# Side-chain swaps in a minibinder against YffB

The target was protein YffB from Gammaproteobacteria.

Target sequence: MTTTLYGIKNCDTVKKARKWLEENTIDYTFHDFRVDGINADMITGWLQQQPVEKLVNKRSTTWKQLSDDDKNNLSDTSAISLCVAHETLVKRPVLDHNGDIHLGFKAADYTAIFGK

Starting minibinder: GPGEEELAEFSEREVSNIVDSFLSELEENGIELSDDSVLKLFRRLYARRNPEKLFEMYKRKAEERRRRAQ

Folding the sequences together gives this model.
Amino acid sequence: MTTTLYGIKNCDTVKKARKWLEENTIDYTFHDFRVDGINADMITGWLQQQPVEKLVNKRSTTWKQLSDDDKNNLSDTSAISLCVAHETLVKRPVLDHNGDIHLGFKAADYTAIFGK
Amino acid sequence: GPGEEELAEFSEREVSNIVDSFLSELEENGIELSDDSVLKLFRRLYARRNPEKLFEMYKRKAEERRRRAQ
Repeated sequence: MTTTLYGIKNCDTVKKARKWLEENTIDYTFHDFRVDGINADMITGWLQQQPVEKLVNKRSTTWKQLSDDDKNNLSDTSAISLCVAHETLVKRPVLDHNGDIHLGFKAADYTAIFGK
Repeated sequence: GPGEEELAEFSEREVSNIVDSFLSELEENGIELSDDSVLKLFRRLYARRNPEKLFEMYKRKAEERRRRAQ
């Protein structure tokens, strides 16, 4: 049984997810992209369960500042490259619960995932 | 369709071209992937087109590129 939460420590949705997990007494590991790193193998692994369109946060400021070429030619490989270069493009948090990948945080979703 | 399974698999020429293009894209973008991740990506992208054949070609061409860089 393993639970890992990935994100950026100061991100509001990540803070909310961590608070929910702690209040519900869930044992978990936090992986901070800015401390523990982000690499292409991580992104590739998440793409096995989640489409590029969900994994890349197109509502982020970072996405909006990308060139039209990057925005219009998004592929698996370019998404990997962009997310490694710009960790804020990753939809956060990423929850890995026993190998199942979930993106973003809603308390109702976590309640269902953890059976609370 | 055709009288055979041509739409289900890539030809040897197609496999070679796909792998060459993939390797070039990795190099241009500075992407490093483990062999396991490459196989996972091929299975995701080419599930019905024999991704293992693409992976075997990838291994051969990646080794060739490493040797030429020495």

All structures and effects on binding were computed, not measured.

## The first helix and the binder's N-terminus

The first mutant changed the binder's Asn29 to Leu and scored above the starting design. Asn29, in the first helix, had rested against target Ser81. Leucine kept that contact, reached target Thr77 and made a backbone hydrogen bond to target Ser81, while binder Ile31 gained contact with target Ile80. A nonpolar side chain probably fitted this helical surface more snugly. The mutant became the working design.

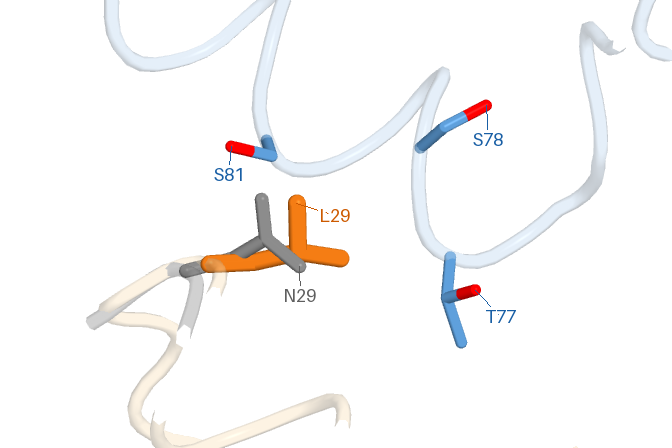
Asn29 to Leu beside target Thr77, Ser78 and Ser81, with the old side chain gray, the new one orange and target residues blue. The close-ups each come from a single predicted structure, whose polar contacts are dashed; the text follows the consensus of the predictions, so the two can differ.

Swapping binder Glu6 to Ala left the predicted affinity essentially unchanged. Neither residue, in the N-terminal loop, made lasting contact with the target, and the swap was not kept.

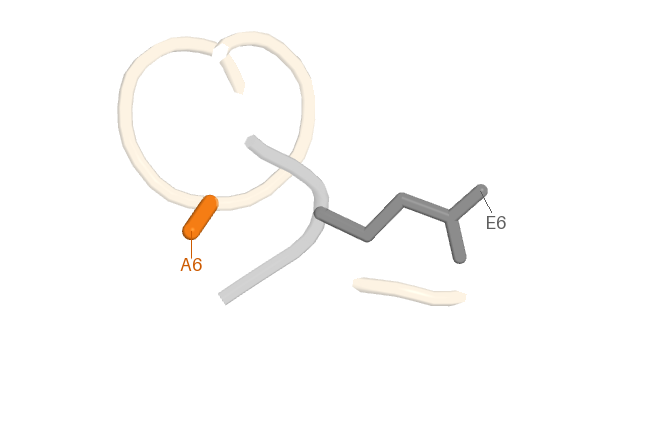
Glu6 to Ala, with the old binder overlaid on the new pose and no target residue near enough to draw.

## The second helix and positions away from the interface

With Ser37 changed to Tyr, the binder was predicted to bind far worse. This serine in the second helix had hydrogen-bonded to target Asp41 and lain against target Thr44, whereas the mutant could not be placed reliably. The aromatic ring was probably too large for a site suited to a short hydroxyl side chain.

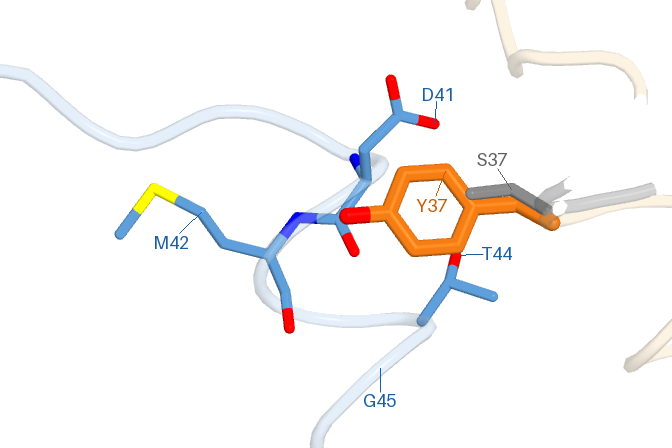
Ser37 to Tyr, overlaid on the earlier pose, with target Asp41, Met42, Thr44 and Gly45.

A mutant combining Phe10 to Ala, Ser37 to Asp and Lys40 to Ala scored far below the working design. No dependable complex emerged. Aspartate at binder position 37 would put a negative charge beside target Asp41, so repulsion was a plausible cause, although that swap was not tested alone.

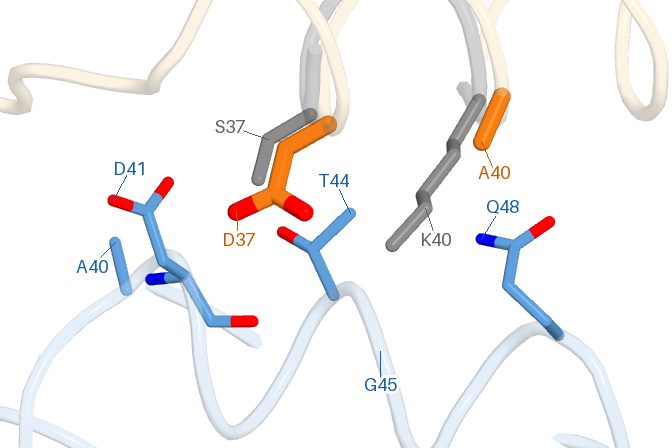
Ser37 to Asp and Lys40 to Ala, overlaid on the earlier pose, with target Ala40, Asp41, Thr44, Gly45 and Gln48.

Together, Phe10 to Pro, Asn17 to Arg and Lys40 to Ala were computed to be favorable, and all three entered the working design. Binder Ala40 touched target Gln48, as the lysine had, so that contact did not need a long, charged side chain. Binder positions 10 and 17 had no steady partners before or after, and binder Ile31 lost contact with target Thr77. These contacts did not explain the gain.

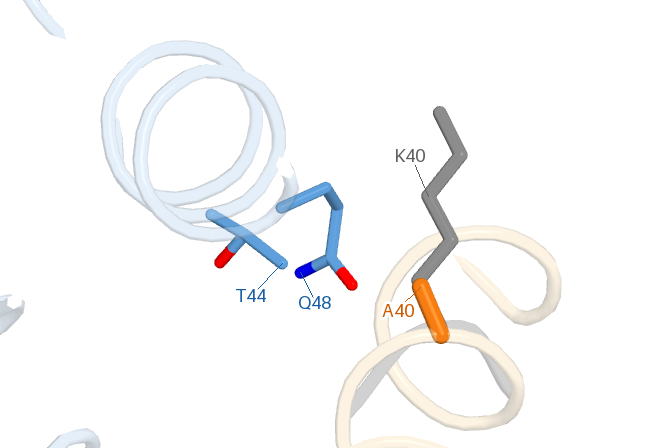
Lys40 to Ala beside target Thr44 and Gln48.

The mutant carrying Gly3 to Ser, Leu7 to Gln and Glu28 to Arg was superior by the score and became the working design. None of these binder positions engaged the target steadily in either form, and binder Glu25 lost its hydrogen bond and packing with target Thr77. Again, the contacts offered no reason for the improvement.

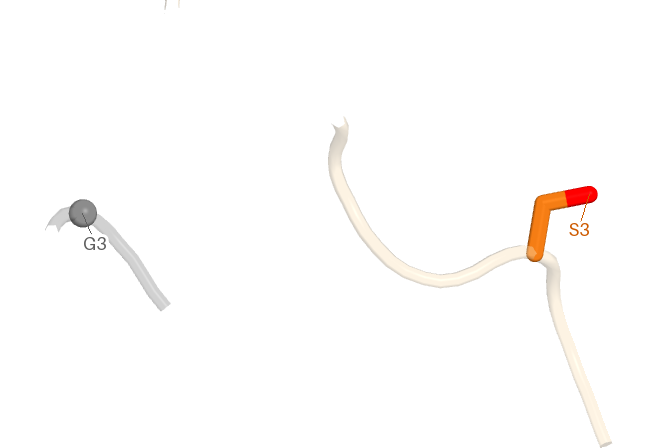
Gly3 to Ser, with the old binder overlaid on the new pose and no target residue within drawing range.

## The connecting loop and its surroundings

Predicted affinity was far lower after swapping Ile31 to Phe, Ser34 to Tyr and Arg44 to Gln. In the loop between the binder's helices, Ile31 had packed against target Ile80 and Ser81, and Ser34 had hydrogen-bonded to target Asp41. Binder Arg44 had formed a salt bridge with target Asp76 and a hydrogen bond to the backbone of target Leu47, packing against both. Neutral glutamine could not supply the salt bridge, but the mutant's placement was too uncertain to apportion the loss.

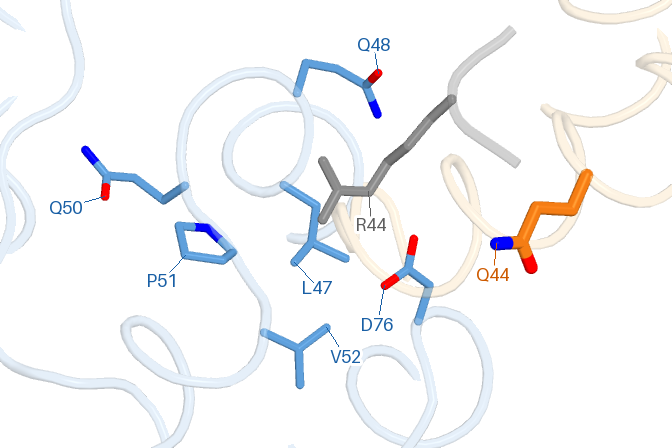
Arg44 to Gln, overlaid on the earlier pose, with target Leu47, Gln48, Gln50, Pro51, Val52 and Asp76.

The swap of binder Glu4 to Ala scored about level with the working design and was not adopted. Like position 6, this loop position had no stable contact with the target, with or without its charge.

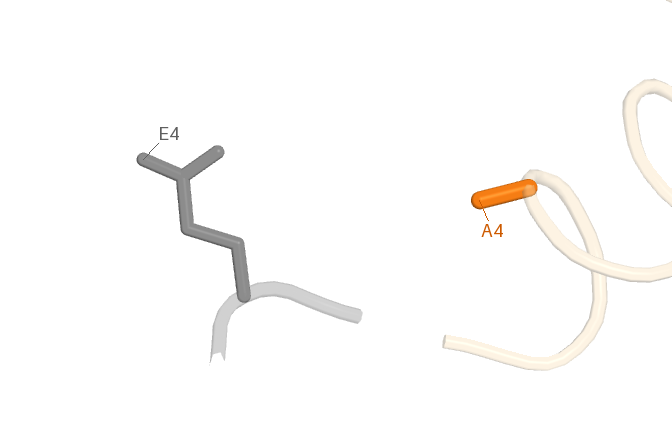
Glu4 to Ala, with the old binder overlaid on the new pose and no target residue close enough to show.

Changing binder Leu45 to Gln was computed to be roughly neutral. The leucine, in the second helix, had leaned on target Asp76, and glutamine gave up that contact. Nonpolar packing against this charged residue apparently contributed little, though leucine stayed in the working design.

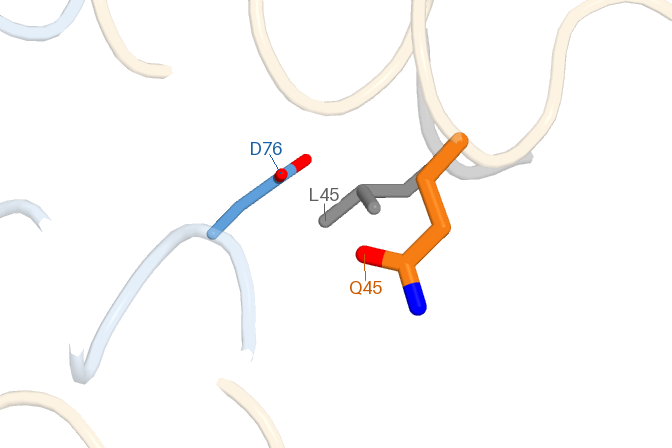
Leu45 to Gln beside target Asp76.

When binder Leu26 was swapped to Pro, the mutant was far inferior by the score. Leu26 had made no steady contact with the target, yet no reliable binding mode remained. Proline lacks the backbone amide hydrogen that a helix uses, so it may have distorted the first helix just ahead of binder Leu29.

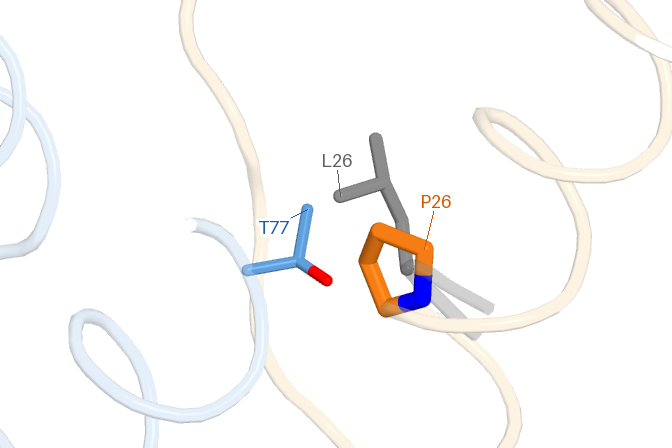
Leu26 to Pro, overlaid on the earlier pose, with target Thr77.

A binder with Leu33 to Ile, Ser34 to Lys and Ala40 to Leu was predicted to bind worse. Its Ile33 still met target Ala40. Its Lys34 lay against target Asp41 and kept the backbone hydrogen bond, but lost the one made by the serine side chain. Binder Leu40 only grazed target Thr44 and Gln48, while binder Ser37 gained packing against target Asp41. The missing hydrogen bond may have mattered, but no swap was isolated, and none was kept.

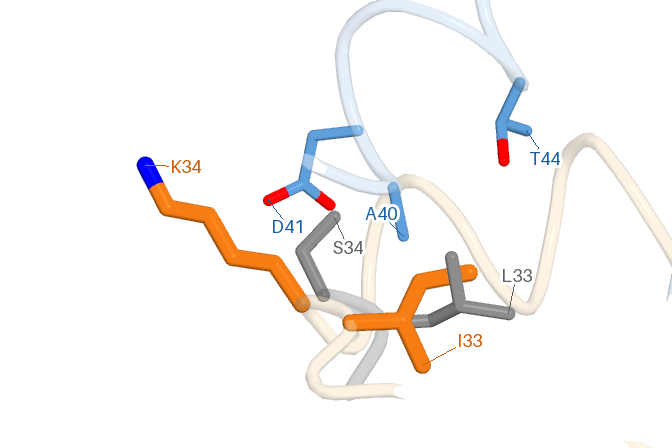
Leu33 to Ile and Ser34 to Lys beside target Ala40, Asp41 and Thr44.

The combination of Phe22 to Lys, Ser34 to Tyr and Leu41 to Tyr was computed to be strongly unfavorable. In the working design, Phe22 had brushed target Thr77, and Leu41 had sat against target Thr44 and Ile80. The mutant gave no trustworthy complex. Besides the change at binder position 34, crowding at 41 or a charge disturbing the fold at 22 could have contributed.

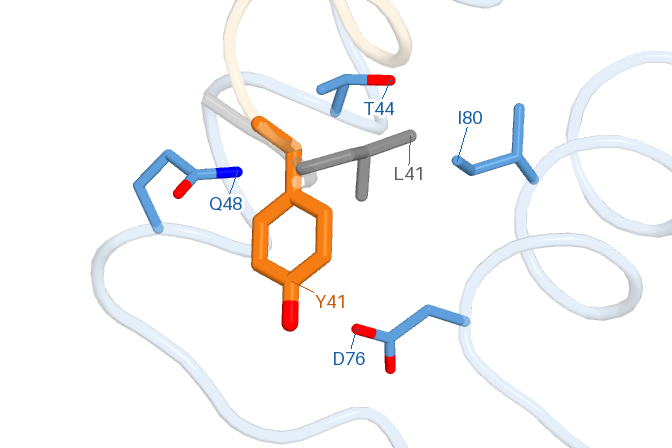
Leu41 to Tyr, overlaid on the earlier pose, with target Thr44, Gln48, Asp76 and Ile80.

## Binder Arg44 and the nonpolar loop residues

Swapping Ile31 to Ser, Ser37 to Trp and Arg44 to Ile gave a binder that scored far below the working design. Its position on the target was unresolved. Each swap had a plausible cost: less nonpolar surface against target Ile80, a bulky ring beside target Asp41, and no positive charge for target Asp76.

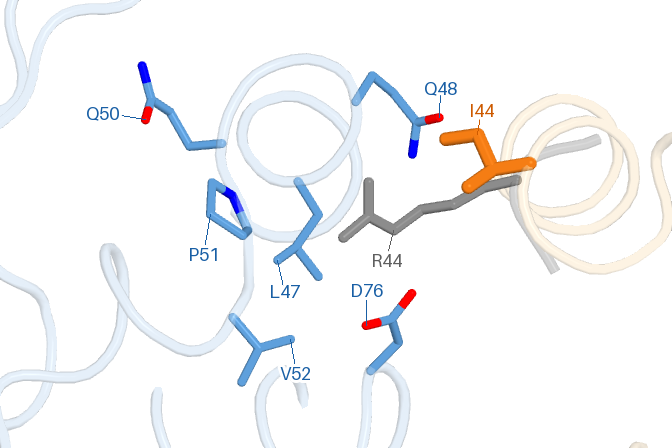
Arg44 to Ile, overlaid on the earlier pose, with target residues including Leu47 and Asp76.

For Leu29 to Glu, Leu33 to Glu and Arg44 to Tyr, the predicted affinity was much lower. Two binder leucines that had packed against the target became acidic, the salt-bridging arginine was gone, and no convincing pose was found. The added negative charge probably suited a surface bearing target Asp41 and Asp76 poorly.

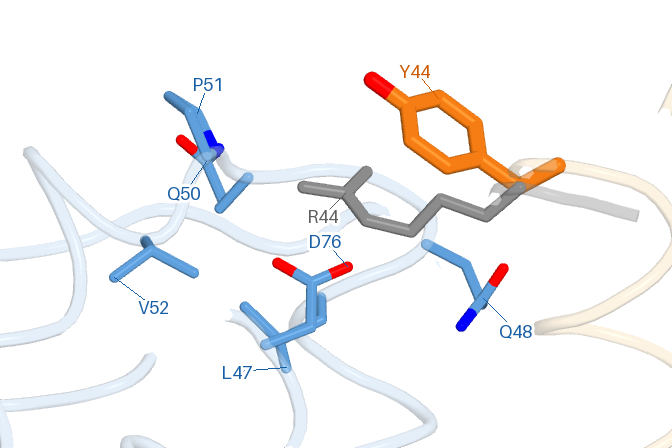
Arg44 to Tyr, overlaid on the earlier pose, near target Leu47, Gln48 and Asp76.

The mutant with Leu26 to Ser, Leu33 to Ser and Arg44 to Val was predicted to bind far worse. It too lacked a dependable pose. Serine offered less nonpolar surface to target Ala40, and short, uncharged valine could not pair with target Asp76. Because binder Arg44 was never replaced alone, its importance remained an inference.

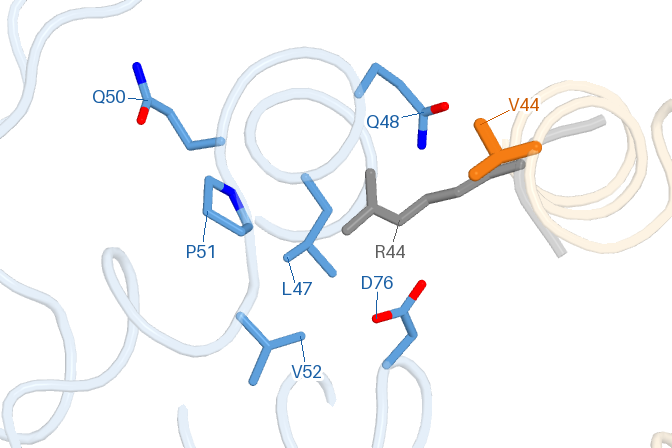
Arg44 to Val, overlaid on the earlier pose, near target Leu47, Val52 and Asp76.

## The two ends of the connecting loop

Changing binder Leu29 to Met was inferior by the score. Methionine touched target Thr77, Ser78 and Ser81, and binder Glu25 regained its hydrogen bond and packing with target Thr77, but the backbone hydrogen bond to target Ser81 disappeared. That loss, or methionine's greater flexibility, may have outweighed the added contacts, and leucine was retained.

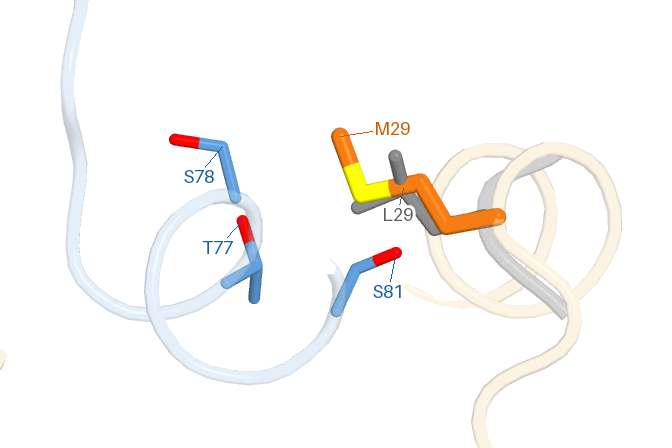
Leu29 to Met beside target Thr77, Ser78 and Ser81.

On its own, binder Ser34 to Tyr was computed to be highly unfavorable. Serine had held target Asp41 through both backbone and side chain, whereas the mutant could not be placed with confidence. Tyrosine's hydroxyl, at the far end of a large ring, presumably could not reproduce that geometry. This swap alone could have accounted for both earlier losses that included it.

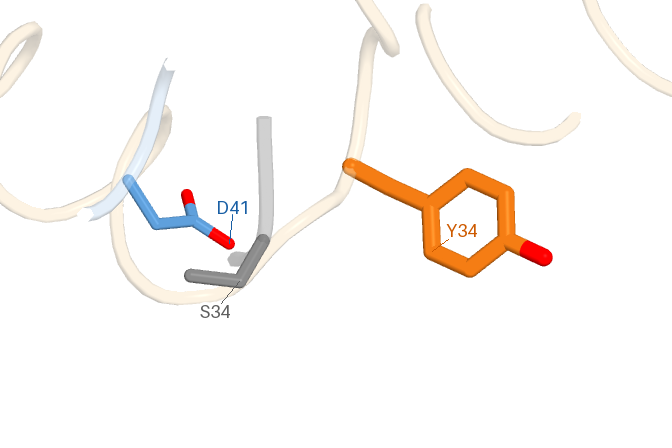
Ser34 to Tyr, overlaid on the earlier pose, with target Asp41.

A binder bearing Leu29 to His, Ser34 to Arg and Ala40 to Asn scored far below the working design. No reliable complex showed what became of the contacts with target Thr77, Ser81, Asp41 and Gln48. The result was consistent with a preference for leucine at binder position 29 and serine at 34, without separating the swaps.

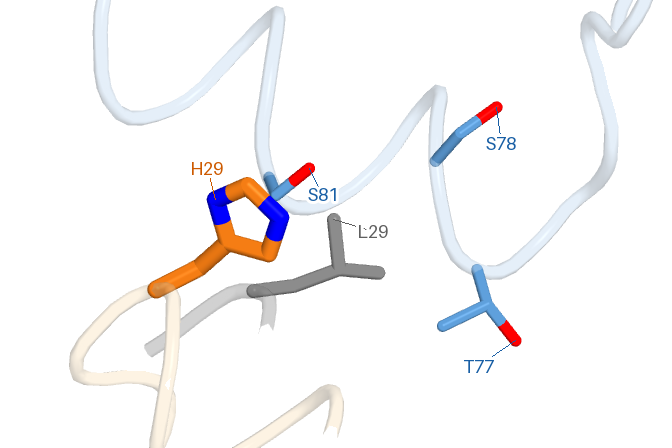
Leu29 to His beside target Thr77, Ser78 and Ser81.

## The interface as a whole

The best design was the last working design, which carried Gly3 to Ser, Leu7 to Gln, Phe10 to Pro, Asn17 to Arg, Glu28 to Arg, Asn29 to Leu and Lys40 to Ala. It scored far above the start, and its interface was predicted with confidence.

Final sequence: GPSEEEQAEPSEREVSRIVDSFLSELERLGIELSDDSVLALFRRLYARRNPEKLFEMYKRKAEERRRRAQ

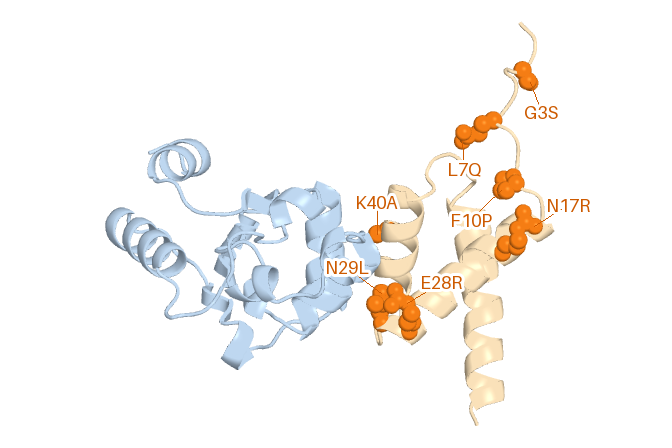
The final complex, with the target pale blue, the binder pale orange and side chains that differ from the start as orange spheres.

The predictions favored leucine at binder position 29, against target Thr77 and Ser81, and small hydrogen-bonding serines at 34 and 37, facing target Asp41. Less directly, combined swaps supported arginine at binder position 44 for target Asp76 and Leu47, and aliphatic residues at 31, 33 and 41 for target Ile80, Ala40 and Thr44. Alanine sufficed at binder position 40, and positions 4, 6 and 45 tolerated the swaps tried. The predictions argued against bulky residues at 34 or 37, proline within the first helix and, more tentatively, new acidic side chains at the interface.